# Editing a minibinder against a gammaproteobacterial phosphoesterase

This site on a phosphoesterase from Gammaproteobacteria poses a mixed chemical problem. Tryptophans and prolines lie among acidic and basic side chains, across loops, strands and a helix. A binder has to cover the nonpolar surface while leaving the polar groups with either water or a partner.

Target sequence: MRIVILADTHGYLDPRIADHARGADWVIHAGDVGADVAAACGALGERLQIVAGNNDPADCPWPARAEIDLPGGTLAIMHGHQWPARVRHDRLRAYFAGARAIVLGHSHRRVLDTETTPWLINPGAAGKSRAFGGPSYVELIARDHDWQITPHVFTPRSRMRGR

Starting binder, 81 residues: MYEEVLERLEKIVDEMKKNPIDEELIKKAQEAVEKAKEVLAEFISNRPISPKDNYKIAKALVNLWKLIQEYKKKLEEKKKQ

Predicted starting complex, target first:
């Protein structure tokens, strides 16, 4: 099962990431979506799970947390803004102690911590980010006996000629 | 997961009924609340939860949310008059 994990679009989803999200078995958006991306995410079809981030409206229709049953275990999703950075990872692991991996966002920093279960996966920002090498997402391949994650980072669009 | 979202959005619709600036829109919003309750009950009953079941409840909540946004726009326009 192929899962595309992205976050922190803030009103713009990089079209190269959108291209890779088509055909995934699941698309996960870990929060801070933005209004225009919410409409575009609706076009991604039935295999979409969104959670709310700190910059999403208080009245948004997205849950604060989600859990998805995959081959081999549970994937938990929560933006992570609920806790200060210093304790965020420890709090997420305690909150989702039964999960195999936890997806977060918020920091715009990629985190691929597979040394301890639950894993911690922050895909970085999938929007107009110049930080941390450019817009990014994480691919998860989930099988009954093995999970593999691969980060994908793109050249920032602001480095390209044309407005 | 979705129960808290529906409770929050229903409370907003209940507040809208106290200021019925557009009775048809408020009726549609209440119908969307009832639809989302039906879909949520089905979602909770199904195990394991399929992507299709997740989409049904997510879509019902988005539809409800859109009606709330339409009310808020009309309320803003009325306040300017």
């Amino acid at each position: 099962m192929r899962i595309v994990i992205l976050a922190d679009t803030h009103g713009y989803l990089d079209p190269r990431i959108a291209d890779h999200a088509r055909g995934a078995d699941w698309v996960i958006h870990a929060g801070d979506v933005g209004a225009d991306v919410a409409a575009a995410c609706g076009a991604l079809g039935e295999r979409l799970q969104i959670v709310a981030g700190n910059n999403d409206p208080a009245d948004c229709p997205w849950p604060a947390r989600a859990e998805i049953d995959l081959p081999g275990g549970t994937l938990a999703i929560m933006h992570g803004h609920q806790w200060p950075a210093r304790v965020r990872h420890d709090r997420l692991r305690a909150y989702f102690a039964g999960a195999r991996a936890i997806v977060l966002g918020h920091s715009h920093r990629r985190v691929l911590d597979t040394e301890t279960t639950p894993w911690l996966i922050n895909p970085g920002a999938a929007g107009k980010s110049r930080a941390f090498g450019g817009p990014s997402y994480v691919e998860l391949i989930a099988r009954d006996h093995d999970w593999q994650i691969t980060p994908h980072v793109f050249t920032p669009r602001s480095r390209m000629r044309g407005r | 997961m979705y129960e808290e979202v529906l409770e929050r959005l229903e409370k907003i619709v209940d507040e809208m009924k106290k200021n019925p600036i557009d009775e048809e829109l408020i009726k549609k919003a209440q119908e969307a609340v009832e639809k989302a309750k039906e879909v949520l009950a089905e979602f909770i009953s199904n195990r394991p939860i399929s992507p299709k079941d997740n989409y049904k409840i997510a879509k019902a909540l988005v539809n409800l949310w859109k009606l709330i946004q339409e009310y808020k726009k009309k309320l803003e326009e009325k306040k300017k008059q």

All structures and binding outcomes here come from computation, and none from measurement. Each variant is built on the best design so far, called the reference, and compared with it. Edits are always in the binder, and target residues are marked as such.

## R8F, L9K, P51E, I68V

Together, R8F, L9K, P51E and I68V are predicted to bind far worse. In helix 1 of the reference, R8 hydrogen-bonds to the backbone of target A58 and C60, and L9 grazes that loop. In helix 3, P51 rests on target W26 and R47, and I68 brushes target D59. The variant has no reliable pose. Phenylalanine cannot replace arginine's hydrogen bonds, but any of these edits could contribute.

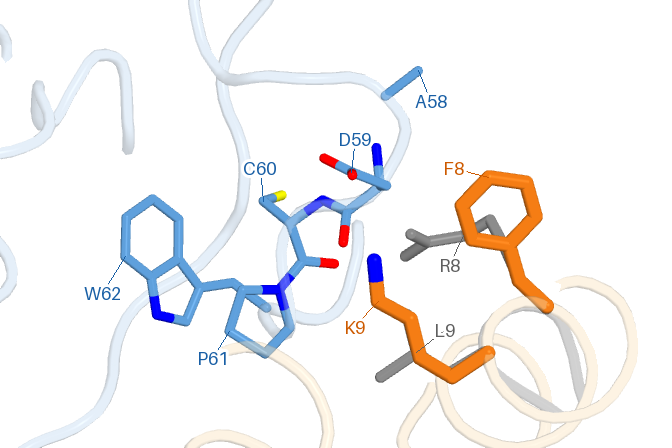
R8F and L9K on the earlier pose near target A58 to W62, with old side chains gray, new ones orange and target residues blue. Here and below, any dashes link polar atoms that lie close in one sampled model; some don't hold up in repeat predictions, and the text doesn't count them.

## P48A

The loop edit P48A is disfavored by the calculation. Neither residue keeps a contact with the target, so contacts do not explain the loss.

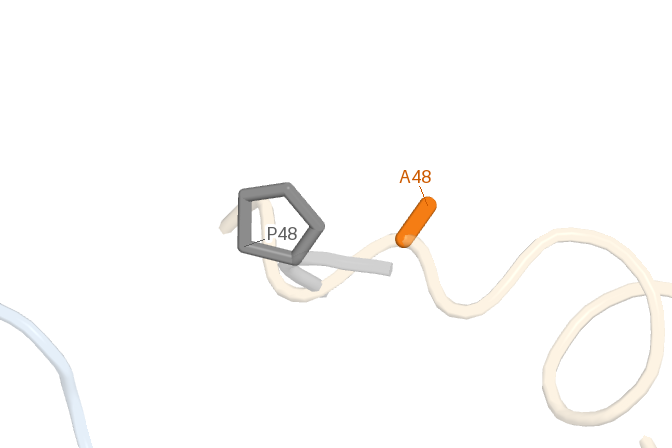
P48A, with the old binder laid onto the new pose and no target residue close enough to draw.

## W65H

W65H is predicted to diminish binding sharply. From helix 3, W65 lies against target D59, C60 and P61 and hydrogen-bonds to the D59 backbone. The variant cannot be placed confidently, perhaps because histidine has less surface and a shorter reach.

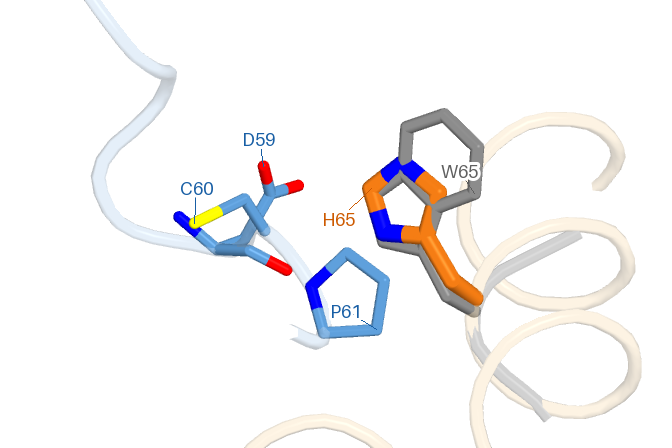
W65H on the earlier pose, beside target D59, C60 and P61.

## V5H

The calculation strongly disfavors V5H. In helix 1, V5 sits against target P61 and P63. A larger, polar ring probably fits these prolines poorly, and no dependable pose emerges.

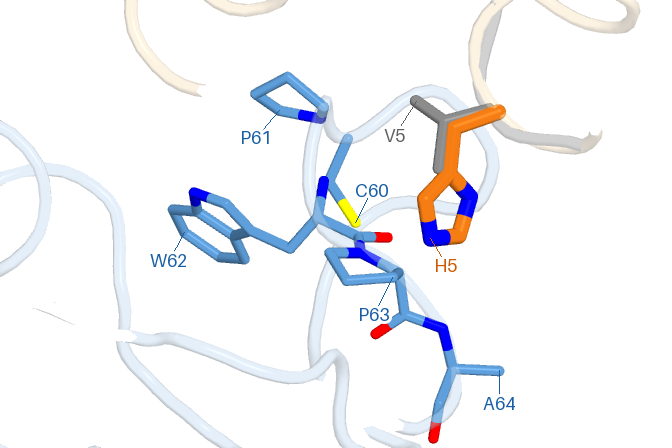
V5H on the earlier pose, near target P61, W62 and P63.

## Y2F, R8W, Y55R, W65K

Combining Y2F, R8W, Y55R and W65K greatly diminishes predicted binding. The edits remove the hydroxyl of Y2, a hydrogen-bond partner of target Q49, and the Y55 ring lying on target E46. They also replace R8 and W65, which bond to the target loop's backbone. The pose is uncertain and the effects cannot be separated.

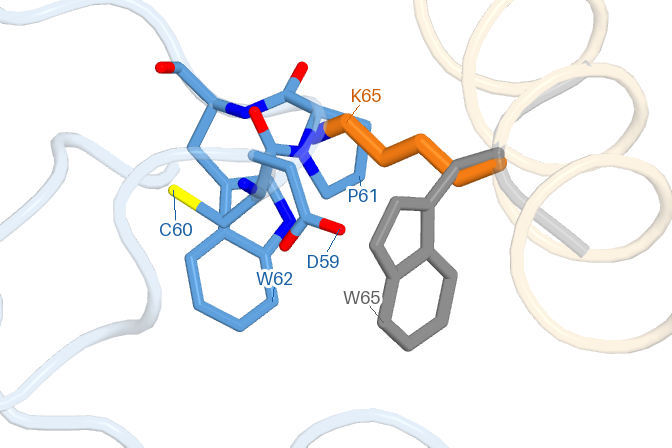
W65K on the earlier pose, facing target D59 to W62.

## L9S

L9S is predicted to bind much worse, with no settled pose. L9 only skims target D59 and P61, which hardly explains the loss. Leucine may instead support the binder's own helical packing.

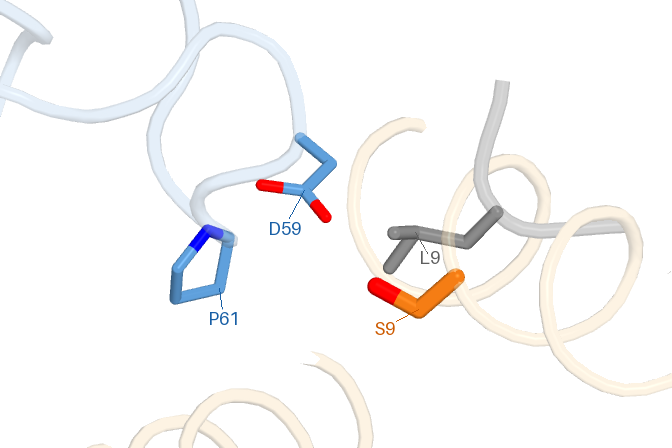
L9S near target D59 and P61.

## K72Y

K72Y is heavily disfavored by the calculation. K72, in helix 3, forms a salt bridge with target D59. Neutral tyrosine cannot, which may be why the variant lacks a reliable placement.

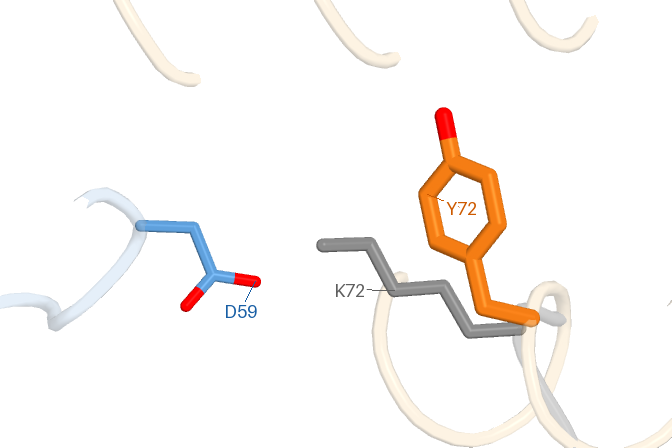
K72Y on the earlier pose, beside target D59.

## K52G

Predicted binding diminishes steeply with K52G, and the pose becomes uncertain. K52 has only a glancing contact with target E46. One possible cause is that flexible glycine loosens the start of helix 3.

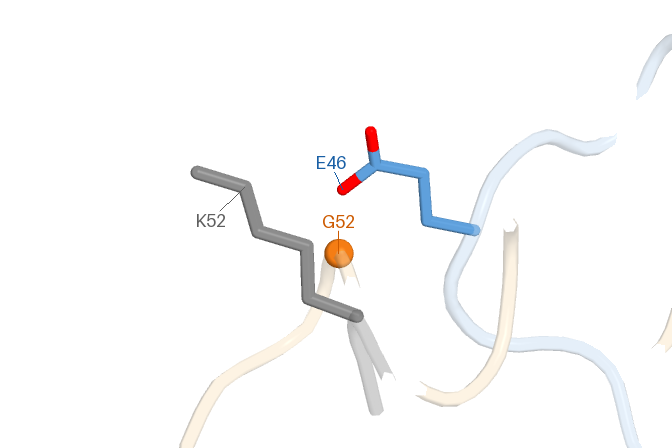
K52G on the earlier pose, near target E46.

## M1L, R8K, P51A, K72R

The set M1L, R8K, P51A and K72R is predicted to bind far worse. M1 normally covers target P63 and A66, while the other three supply the backbone bonds, packing and salt bridge already described. Charge is conserved, yet no convincing pose remains, suggesting that shape matters at one or more of these positions.

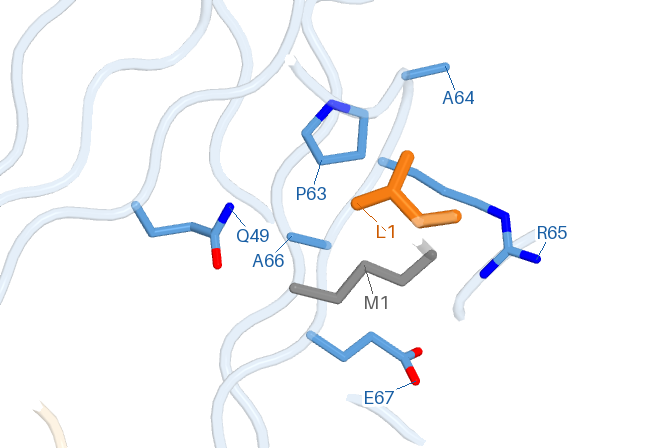
M1L on the earlier pose, near target Q49 and P63 to E67.

## M1S, F43Y, Y55F, V62K

M1S, F43Y, Y55F and V62K are strongly disfavored by the calculation, which finds no trustworthy pose. Serine shortens the side chain covering target P63 and A66, and lysine brings charge to where V62 meets target P61. Either could hurt, but neither is isolated from Y55F or from the edit at F43, a loop residue without lasting target contact.

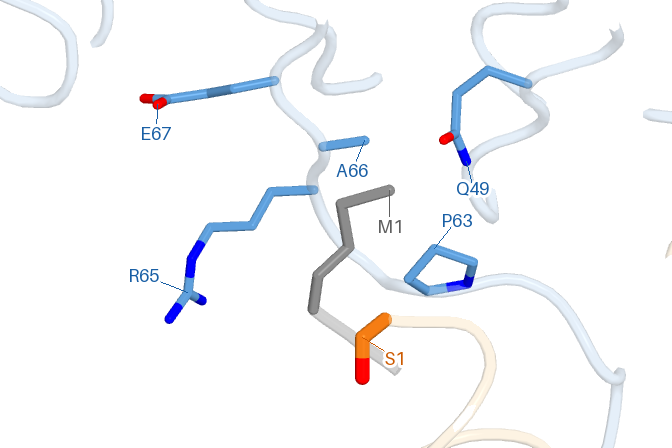
M1S near target P63, R65 and A66.

## I49L

I49L is predicted to boost binding, and replaces the starting design as the reference. Loop residue I49 has no persistent contact, whereas L49 makes a backbone-to-backbone hydrogen bond with target D69. Neighboring P48 gains packing against target E67 and D69. M1 trades target P63 and A66 for R65, and N54 loses its hydrogen bond to target Q49. Since the new bond uses the main chain, leucine probably acts indirectly, through the loop's shape.

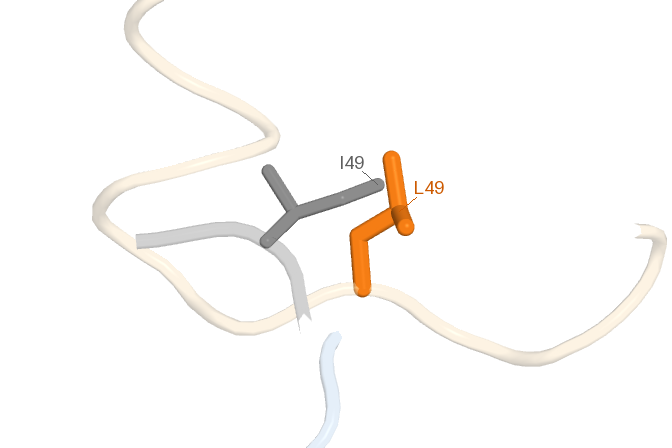
I49L, with no target residue close enough to draw.

## N54V

With N54V, the design is predicted to bind much worse and has no clear pose. In this reference, N54 of helix 3 only lightly touches target Q49, E67 and I68, so contacts explain little. Beta-branched valine may suit the helix or its partly polar surroundings poorly.

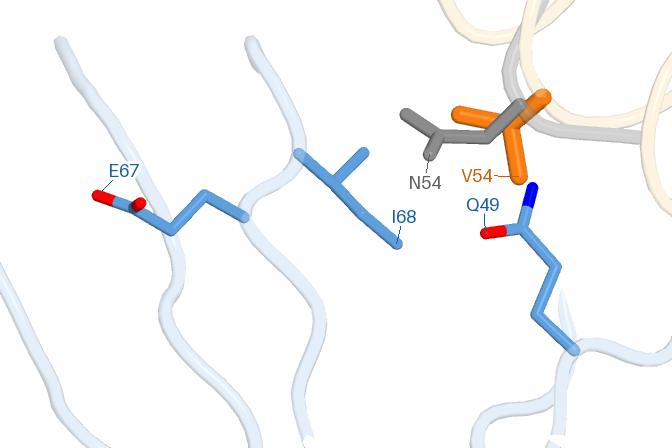
N54V on the earlier pose, near target Q49, E67 and I68.

## A58I

A58I is favored by the calculation and joins I49L in the reference. Alanine at this helix 3 position makes no steady contact, while isoleucine just reaches target C41, L48, Q49 and W62. The pose shifts: M1 returns to target P63 and A66, and P51 gains packing against target R47. L49 loses its bond to target D69, and P48 leaves target E67 and T74. The benefit may come from reseating the binder as much as from filling a largely nonpolar gap.

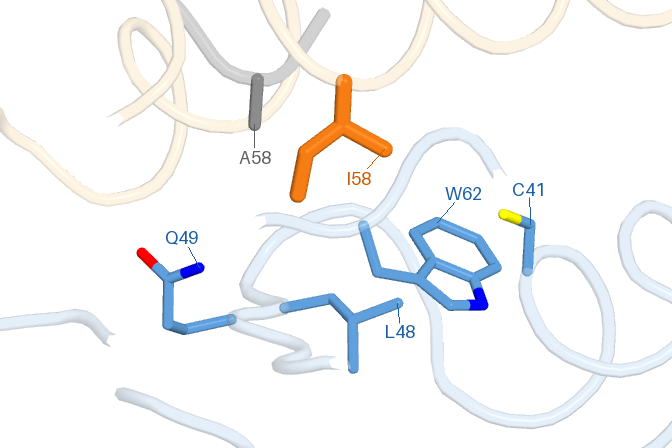
A58I among target C41, L48, Q49 and W62.

## I58K

I58K is predicted to diminish binding greatly. Lysine hydrogen-bonds to the backbone of target G45 and L48, and Y55 gains contact with target G45. However, N54 comes off target W26, and V62 off target V37 and W62. The new bonds apparently do not repay the lost packing and the cost of stripping water from a charge.

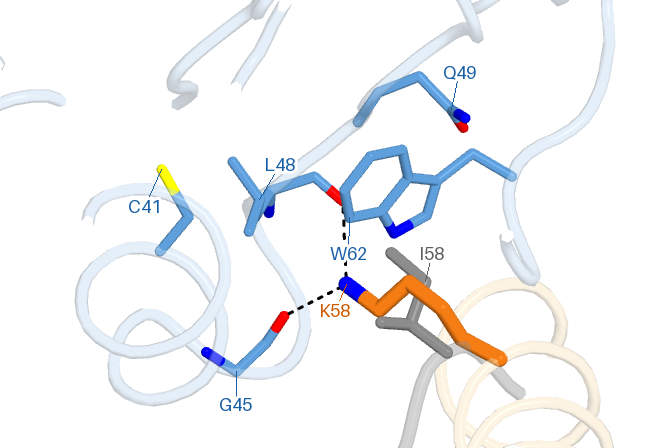
I58K among target C41, G45, L48, Q49 and W62.

## M1D

The M1D variant is predicted to bind far worse and cannot be positioned reliably. Short, charged aspartate is probably a poor substitute for methionine against nonpolar target P63 and A66.

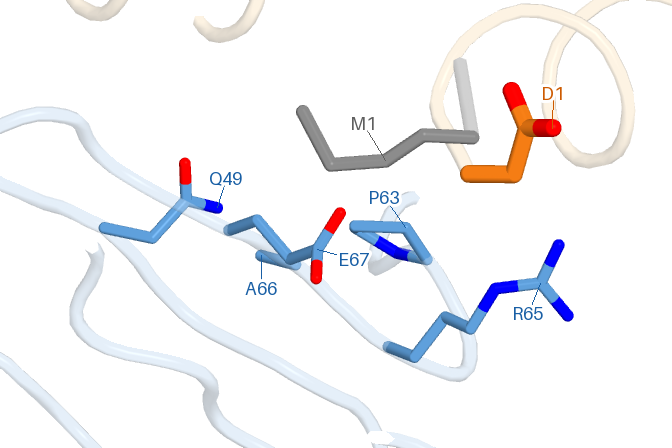
M1D on the earlier pose, near target P63, R65 and A66.

## P48A, K52E, Y55W, K66M

P48A, K52E, Y55W and K66M together are predicted to bind better, and all four enter the reference. K52 holds a positive charge near target R47, and E52 turns that repulsion into a salt bridge. W55 keeps tyrosine's contact with target E46 and extends to target C41. Elsewhere, R8 gains a hydrogen bond to the backbone of target D59, and W65 gains one to the same residue.

A48 gives up proline's contact with target D69, while M66, like lysine, merely brushes target A38. Charge reversal and the larger ring are plausible contributors, but neither is tested alone. P48A, disfavored by itself in the starting design, may simply be carried along.

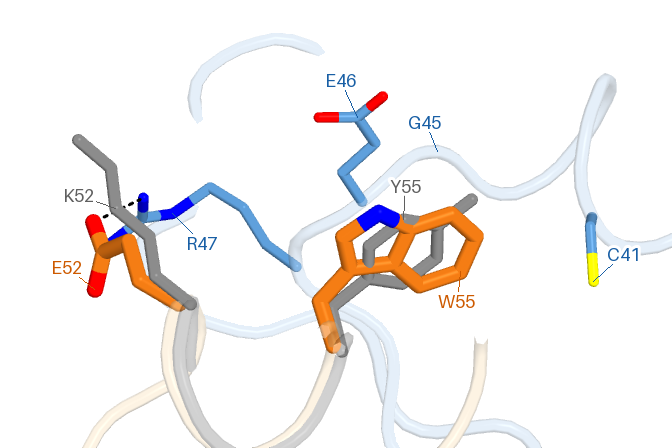
Y55W and K52E beside target C41, G45, E46 and R47.

## Y2F, E52D, L61K, V62A

The calculation strongly disfavors Y2F, E52D, L61K and V62A, and gives a different pose. F2 loses tyrosine's hydrogen bond to target Q49 and its packing against target P63. The shorter D52 no longer pairs with target R47. K61 lies on target P61 and W62, where leucine only grazes the proline. A62 keeps target W62 but exchanges target V37 and P61 for A38. The lost polar pairings may matter, though no edit is isolated.

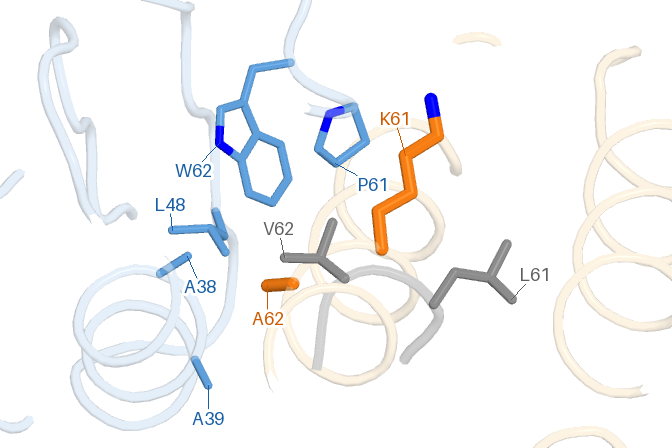
V62A and L61K near target A38, P61 and W62, with the old binder laid onto the new pose.

## P51A, I58F, L61Y, K72R

P51A, I58F, L61Y and K72R are predicted to diminish binding severely, leaving no reliable pose. Aromatic rings may crowd the places where I58 meets target L48 and L61 approaches target P61. P51A and K72R also alter established contacts and appear in an earlier disfavored set, so the cause stays open.

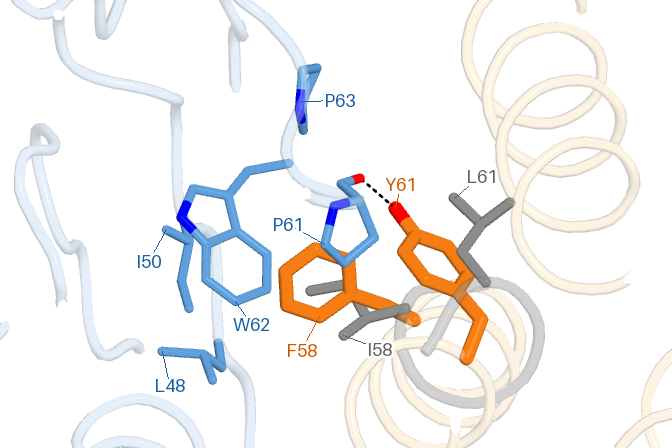
I58F and L61Y near target L48, I50, P61, W62 and P63.

## The final design

The best design carries P48A, I49L, K52E, Y55W, A58I and K66M, and is predicted to bind far better than the start, with a confidently modelled interface.

Final sequence: MYEEVLERLEKIVDEMKKNPIDEELIKKAQEAVEKAKEVLAEFISNRALSPEDNWKIIKALVNLWMLIQEYKKKLEEKKKQ

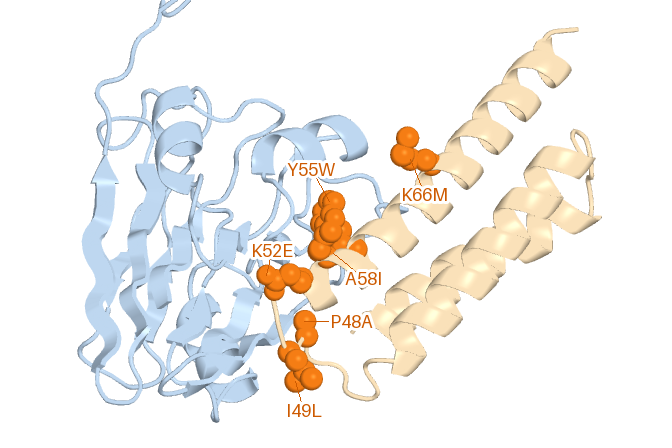
The final complex, with the target pale blue, the binder pale orange and side chains that differ from the start as orange spheres.

## What the predictions favor for this target

Around the target's D59 to P63 loop, the predictions favor nonpolar packing bordered by polar partners. Binder M1, V5 and V62 cover the prolines, and W65 supplies both a broad ring and hydrogen bonds. R8 bonds to the loop backbone, while Q69 and positively charged K72 engage target D59. Single edits support keeping M1, V5, W65 and K72.

Around the target's W26 and C41 to Q49, they favor nonpolar I58 against target L48, with Y2 and N54 hydrogen-bonding to target Q49. P51 on target W26, aromatic W55 and acidic E52 opposite target R47 also fit, though their support comes from combined edits. The final model adds salt bridges from binder E4 to target R65 and from binder R47 to target E67, neither probed by an edit.

The calculations argue against putting charge on nonpolar patches, shrinking W65, or assuming that lightly contacting positions such as L9 and N54 are free to change.